# Nanobody edits against a bacterial UBP-type domain protein

The target was a bacterial UBP-type domain-containing protein, possibly represented here by a single domain.

Target sequence: MAQECAHLDQIRITDTDKHVCEDCVKTGSSWVHLRLCLSCGHVGCCDSSPNRHASKHFITSGHPLVRSIEAGESWVWCYVDRVVAGELAE

The binder was a nanobody of 117 residues.

Starting sequence: QVQLVESGGGLVQAGDSLRLSCAASGRTSSIIYEGWFRQAPGKERERVASIFISYGTTDYADSVKGRFTISRDNAKRTLYLQMNTLKPEDTAVYYCAALDRYNNWYWGQGTQVTVSS

Modelled complex:
């Protein structure tokens, strides 16, 4: 069951062709899993990754929602409300 | 599984041009991102230019914009870096790198570029 989130109206982008962490590639770094910013389309690495670029993007941009773009995952995370805010089709 | 071999480095004078080549072999169909990196003595490795294979989007370090051009010949599995208007500051070992869709990086051995004034 998805929890209530006040930020779903900020979704602008739901898919990407960019299957890399956009910041890690600038330094030749690696990641564990990827997150897509649903406001601007930035692709950053997850918090289990050494660099945690998706969370850093939230801190600098204020964009609240990411989705997992890993195969078999459909969940949306809200950094502001700290909840799984729903699911998006792959 | 992917081997990268750079060529085209050398000693040139400021203002000269060079073209670096990177021949890829092995299982290259999974490569999604390629680039040139460089490392000067006493400095950290930096990305110079890169290309996303699927949609051809290129990106450049600010220090080389307008002077360097990355390109790819898909039939030859070869990545190029055309370096124009070379400056002494461009002196470095240049590395070709590729990233596959499984998050594995592959690196060449590097080729020295030295630009004398």

The target site comprised loop residues D17 to V20, G28 to V32 and E70, helical residues V25 to T27, and strand residue L34. Both chains are numbered sequentially, without an antibody numbering scheme. All structures and outcomes were computed, and none was checked by experiment. Each trial edited the best design so far, called the parent, and was compared with it.

## Trial 1: N to W at position 103, W to T at position 105

These CDR3 edits were predicted to weaken binding. They added a large aromatic ring at one position and removed one nearby. Neither the starting design nor the variant had a reliable placement on the target, so contacts could not explain the result.

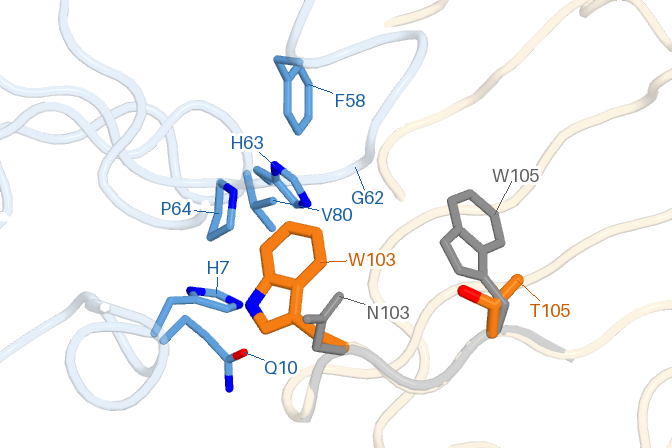
The edits at 103 and 105 near target F58, H63 and P64, with the old binder overlaid on the new pose, old side chains gray, new ones orange and target residues blue. In every panel, a dashed line is a polar contact in that particular model; the text counts only contacts that most of the models share.

## Trial 2: I to V at position 32, L to E at position 99

Weaker binding was predicted for this pair. It shortened a CDR1 side chain and replaced a hydrophobic CDR3 residue with an acid. The binder's position remained uncertain, and the edits were dropped.

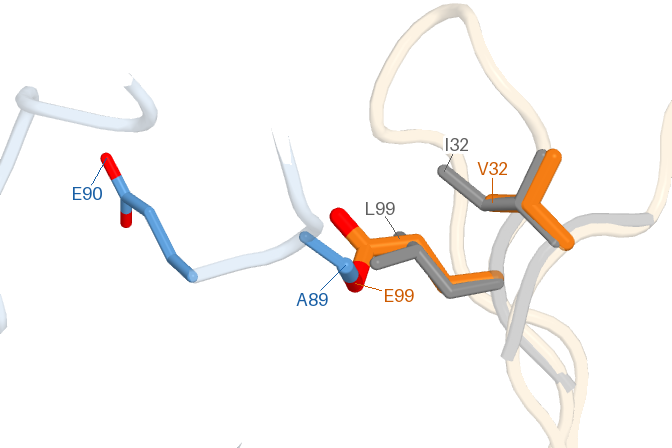
The edits at 32 and 99 with target A89 and E90, the old binder overlaid on the new pose.

## Trial 3: Y to S at position 55, N to G at position 103

Together, the edits were predicted to weaken binding. CDR2 lost an aromatic ring, and CDR3 gained a flexible glycine. No dependable interface emerged, and the starting design remained the parent.

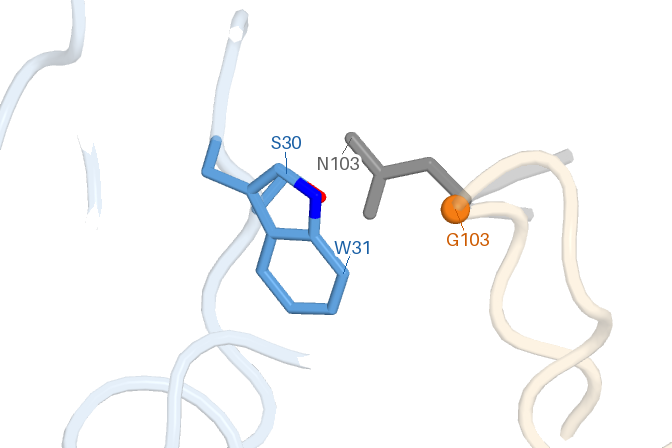
N to G at position 103, with target S30 and W31.

## Trial 4: I to W at position 32, W to Y at position 105

This combination was also predicted to weaken binding. It enlarged a CDR1 side chain and put a smaller aromatic ring in CDR3, without settling how the binder sat on the target.

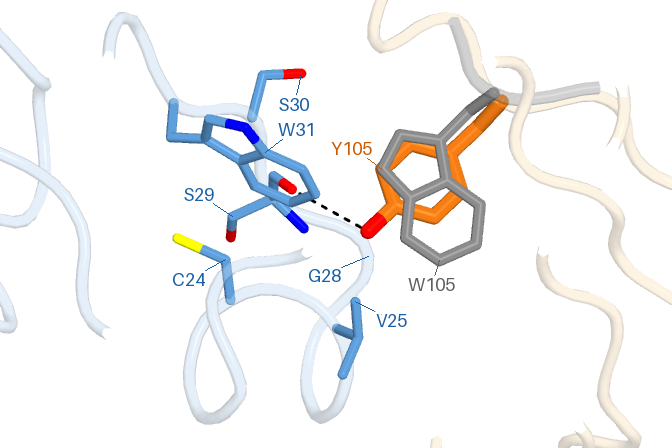
W to Y at position 105, with target V25 and G28 to W31.

## Trial 5: F to T at position 52, W to P at position 105

The prediction for these edits was weaker binding. CDR2 and CDR3 each lost an aromatic side chain, and proline restricted the CDR3 backbone. The modelled complex was too uncertain to show which change mattered.

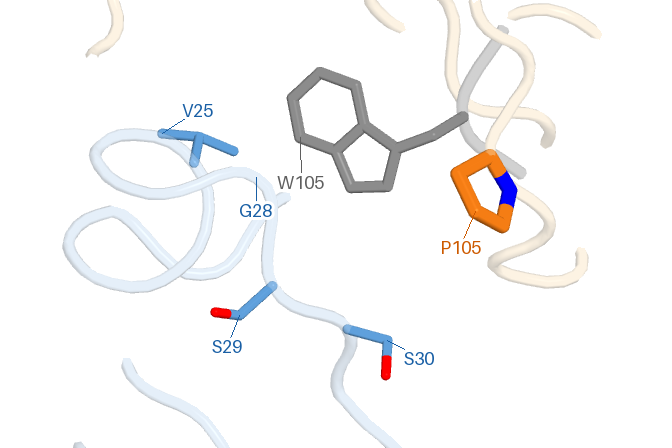
W to P at position 105, with target V25 and G28 to S30.

## Trial 6: Y to R at position 33, Y to N at position 55

Replacing these tyrosines was predicted to weaken binding. CDR1 gained a positive charge and CDR2 a small amide, but no trustworthy contacts appeared. The parent was unchanged.

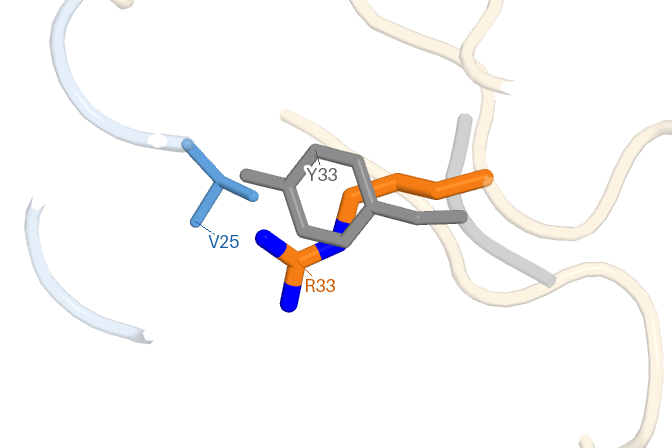
Y to R at position 33, with target V25.

## Trial 7: Y to S at position 55, L to V at position 99

These edits were predicted to strengthen binding greatly, and the variant became the parent. The binder now adopted a well-defined pose. Its V99, in CDR3, packed against target W31, while S55, in CDR2, only grazed target D17.

A compact hydrophobic side chain may have fitted beside the tryptophan better than leucine did. The serine had not helped when paired with G103 in trial 3, but valine was never tried alone, so the gain belonged to the pair.

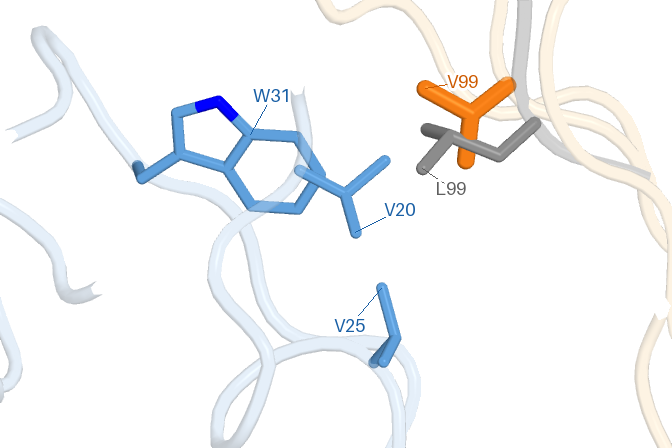
L to V at position 99, with target V20, V25 and W31.

## Trial 8: Y to V at position 33, S to I at position 55

The pair was predicted to weaken binding sharply. In the parent, Y33 lay against target V20 and V25, and S55 sat at the edge of the interface near target D17. The variant lost its defined pose. Valine may have been too short to cover the hydrophobic patch, or isoleucine unsuited to the polar edge.

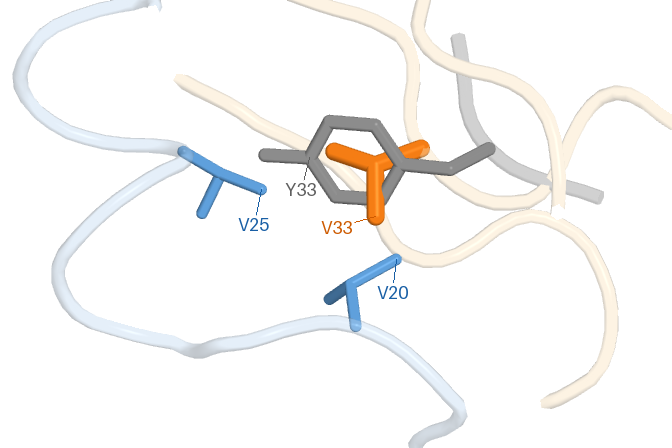
Y to V at position 33, with target V20 and V25.

## Trial 9: Y to H at position 33, F to L at position 52

Much weaker binding was predicted after these edits. The parent's Y33 and F52 both packed against target V20, with Y33 also reaching target V25 and F52 reaching target K18. A more polar ring and a nonaromatic side chain plausibly covered this surface less well, and the variant could not be placed reliably.

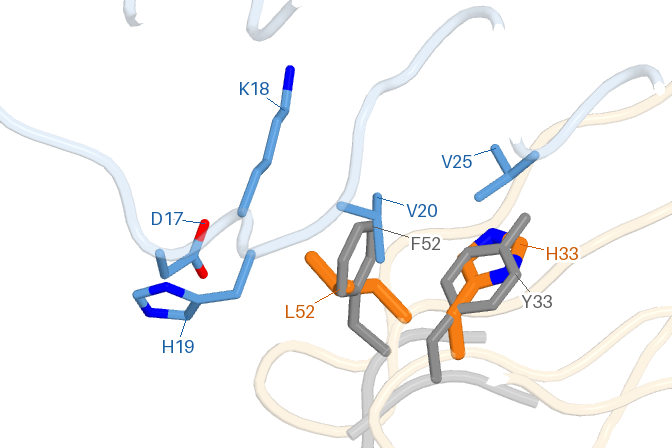
The edits at 33 and 52, with target D17 to V20 and V25.

## Trial 10: I to F at position 32, Y to P at position 33

These neighbouring CDR1 edits were predicted to weaken binding substantially. Binder I32 had rested against target H19, and Y33 against target V20 and V25. Proline removed the ring that covered the valines and may have distorted the loop, while phenylalanine added bulk. No clear interface remained.

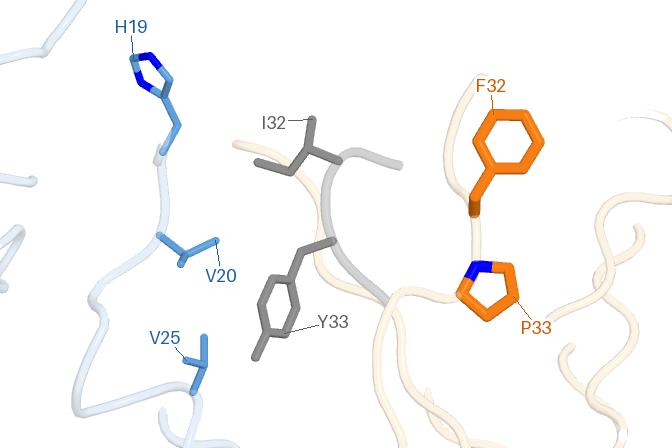
The edits at 32 and 33 with target H19, V20 and V25, the variant overlaid on the parent's pose.

## Trial 11: Y to F at position 33, N to D at position 103

This pair was predicted to strengthen binding and was carried forward. Binder F33 kept the packing against target V20 and V25, so the tyrosine hydroxyl appeared dispensable. Like the asparagine before it, D103 packed against target W31 and hydrogen-bonded to it. However, it lost a hydrogen bond to the backbone of target V32 and brought a negative charge close to target E70.

The binder's framework also gained contacts: F37 with target T27, R47 with target V25, and a hydrogen bond from R45 to the backbone of target G28. Better overall seating may have outweighed the charge repulsion, although neither edit could be credited separately.

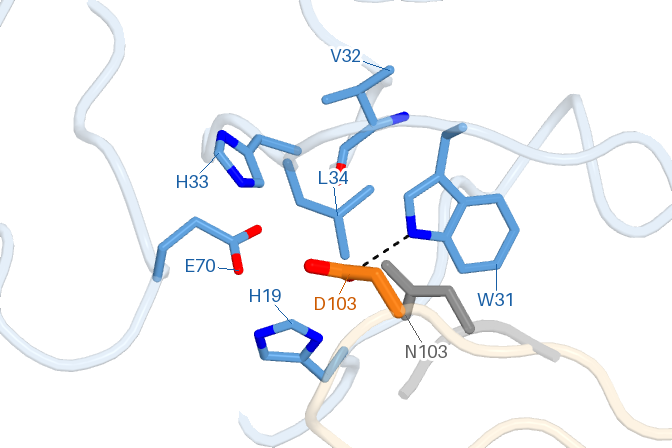
N to D at position 103, with target W31, V32, L34 and E70.

## Trial 12: F to W at position 52, V to I at position 99

Enlarging these residues was predicted to weaken binding markedly. In the new parent, F52 packed against target K18 and V20, and V99 against target V20 and W31. Both replacements were hydrophobic, yet the pose became uncertain, suggesting that at least one position had little spare room.

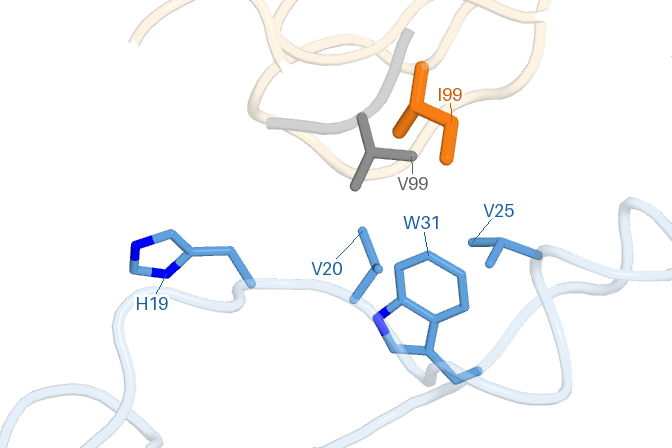
V to I at position 99, with target H19, V20, V25 and W31.

## Trial 13: I to W at position 32, F to Q at position 52

A large loss of binding strength was predicted for these edits. Tryptophan may have crowded target H19, where binder I32 had packed. Glutamine offered a polar amide where F52 had presented a nonpolar face to target K18 and V20. Either could explain why the binder no longer held a definite position.

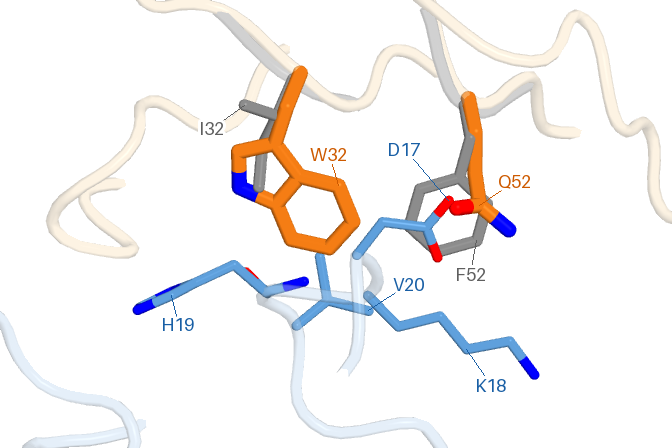
The edits at 32 and 52 with target D17 to V20, the variant overlaid on the parent's pose.

## Trial 14: D to I at position 103, W to L at position 105

The two CDR3 edits were predicted to weaken binding severely. Binder W105 had packed against target V25, G28, S30 and W31 and hydrogen-bonded to the backbone of target S29. Leucine lacked its broad ring and side-chain hydrogen-bond donor. Isoleucine removed the acid near target E70 but could not reproduce the side-chain polarity that D103 offered target W31. The variant had no dependable pose.

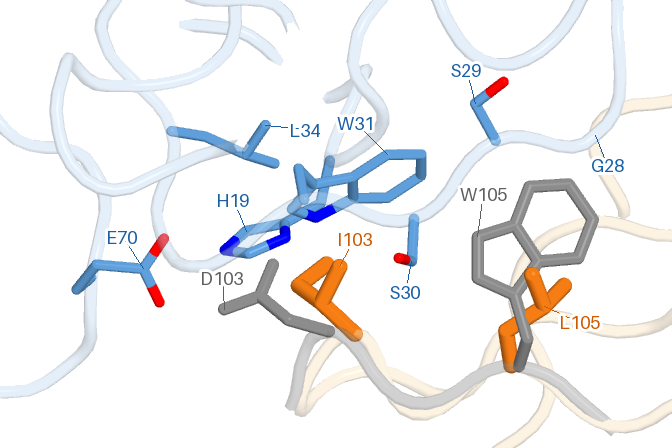
The edits at 103 and 105 with target G28 to W31 and E70, the variant overlaid on the parent's pose.

## Trial 15: V to W at position 99, R to H at position 101

Binding was predicted to weaken greatly with this CDR3 pair. The parent's R101 only brushed target H19, whereas V99 packed against target V20 and W31. Crowding by the new tryptophan was therefore the likelier reason that the interface became uncertain, though the histidine could have contributed.

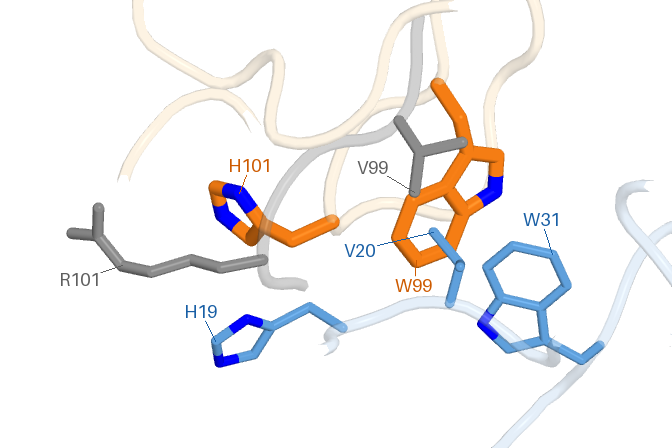
The edits at 99 and 101, with target H19, V20 and W31.

## Trial 16: S to R at position 54, D to Y at position 103

These edits were predicted to strengthen binding, and the variant became the parent. Position 54, in CDR2, made no consistent target contact before or after. At position 103, tyrosine gave up the hydrogen bond to target W31 but kept the packing there and extended it to target V32, L34 and E70. It also hydrogen-bonded to E70, replacing a like-charge pairing with a favorable contact.

Elsewhere, binder F37 gained contact with target V25, while R47 lost it and V99 lost target V20. The contacts pointed to Y103 as the source of the gain, but it was not tested without R54.

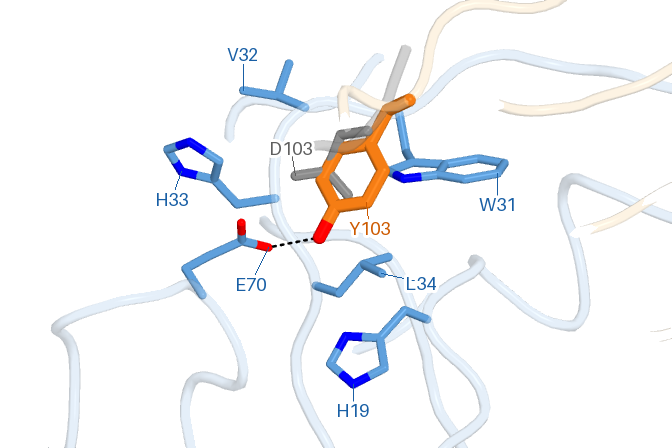
D to Y at position 103, with target W31, V32, L34 and E70.

## Trial 17: Y to L at position 103, W to Q at position 105

Removing these CDR3 rings was predicted to weaken binding considerably. Leucine had no hydroxyl to offer target E70, and glutamine, though able to hydrogen-bond, lacked the flat surface that W105 had laid across target V25, G28, S30 and W31. The defined pose disappeared, probably because both residues had helped to anchor it.

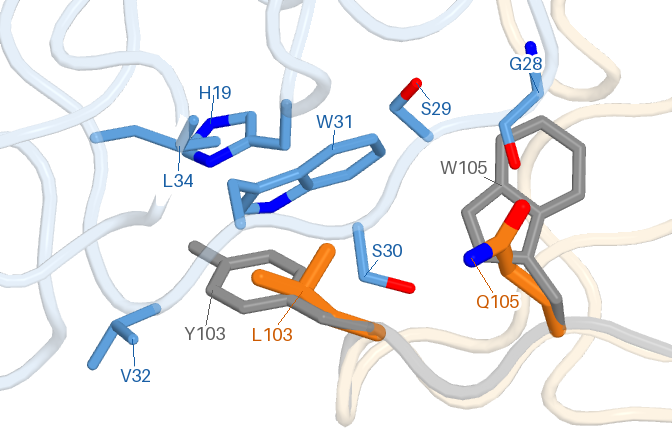
The edits at 103 and 105 with target G28 to V32 and L34, the variant overlaid on the parent's pose.

## Trial 18: S to T at position 55, V to R at position 99

The variant was predicted to bind far more weakly. Threonine was a modest change where S55 had grazed target D17, while arginine put a long, charged side chain where V99 had packed against target W31. No reliable placement remained, consistent with position 99 needing something compact and nonpolar.

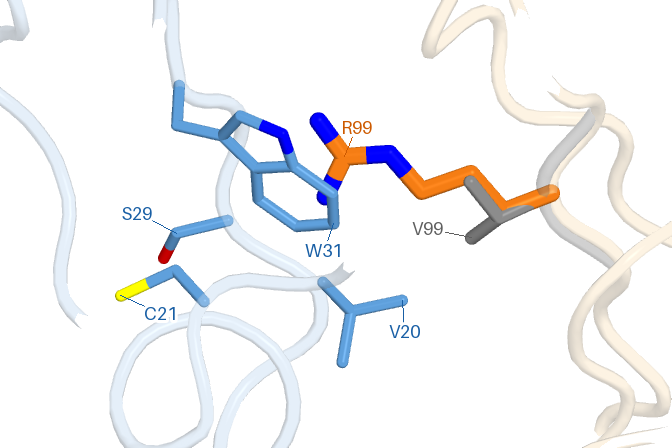
V to R at position 99, with target V20, C21, S29 and W31.

## Trial 19: F to E at position 52, W to Y at position 105

These edits were predicted to weaken binding sharply, and the parent was kept. Glutamate might have paired with target K18, but it replaced the ring that had packed against K18 and V20. Tyrosine may not have matched the reach of W105 or its hydrogen bond to the backbone of target S29. The variant's pose was too uncertain to separate these effects.

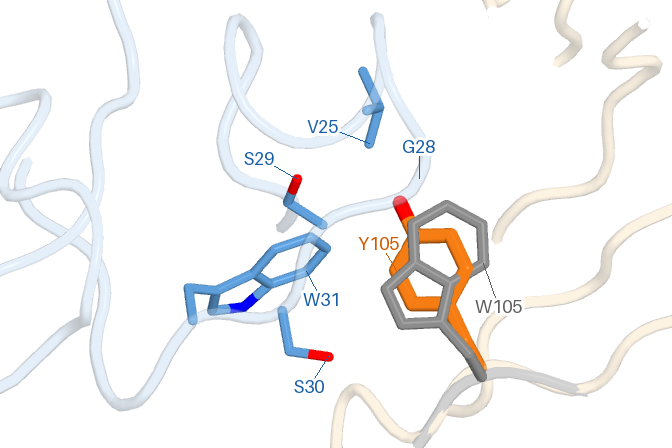
W to Y at position 105, with target V25 and G28 to W31.

## The resulting design

The best design came from trial 16 and was predicted to bind far more strongly than the start, with a well-defined interface. It carried Y to F at position 33, S to R at position 54, Y to S at position 55, L to V at position 99 and N to Y at position 103.

Final sequence: QVQLVESGGGLVQAGDSLRLSCAASGRTSSIIFEGWFRQAPGKERERVASIFIRSGTTDYADSVKGRFTISRDNAKRTLYLQMNTLKPEDTAVYYCAAVDRYYNWYWGQGTQVTVSS

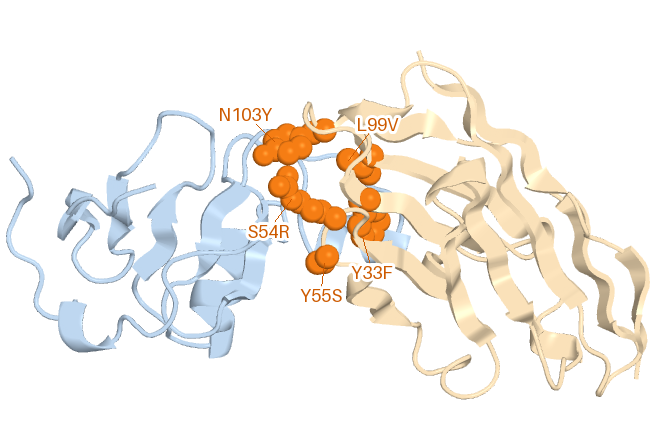
The final complex, with the target pale blue, the binder pale orange and the side chains that differ from the start as orange spheres.

## What the target wanted from a binder

The predictions favored hydrophobic and aromatic cover of target V20, V25 and W31. In CDR3, this meant a compact valine at 99 against W31, a tyrosine at 103 reaching L34 and hydrogen-bonding to E70, and a tryptophan at 105 spanning V25 to W31 while bonding to the S29 backbone. In CDR1 and CDR2, they favored isoleucine at 32 against target H19 and phenylalanines at 33 and 52 over V20, with a small serine at 55 on the periphery.

The framework carried the rest of the interface. Binder F37 packed against target V25, T27 and G28, and W107 against G28. Binder R45 hydrogen-bonded to the backbone of target T27 and G28, and R47 packed against target K26 and paired with it backbone to backbone. These positions were never varied.

The predictions disfavored larger or charged residues at 99, bulky rings at 32, replacement of F52 or W105, and anything tried at 33 other than phenylalanine or tyrosine. An acid at 103 was tolerated, but the design with tyrosine facing target E70 fared better. Because every trial combined two edits, these preferences for single positions remained inferences.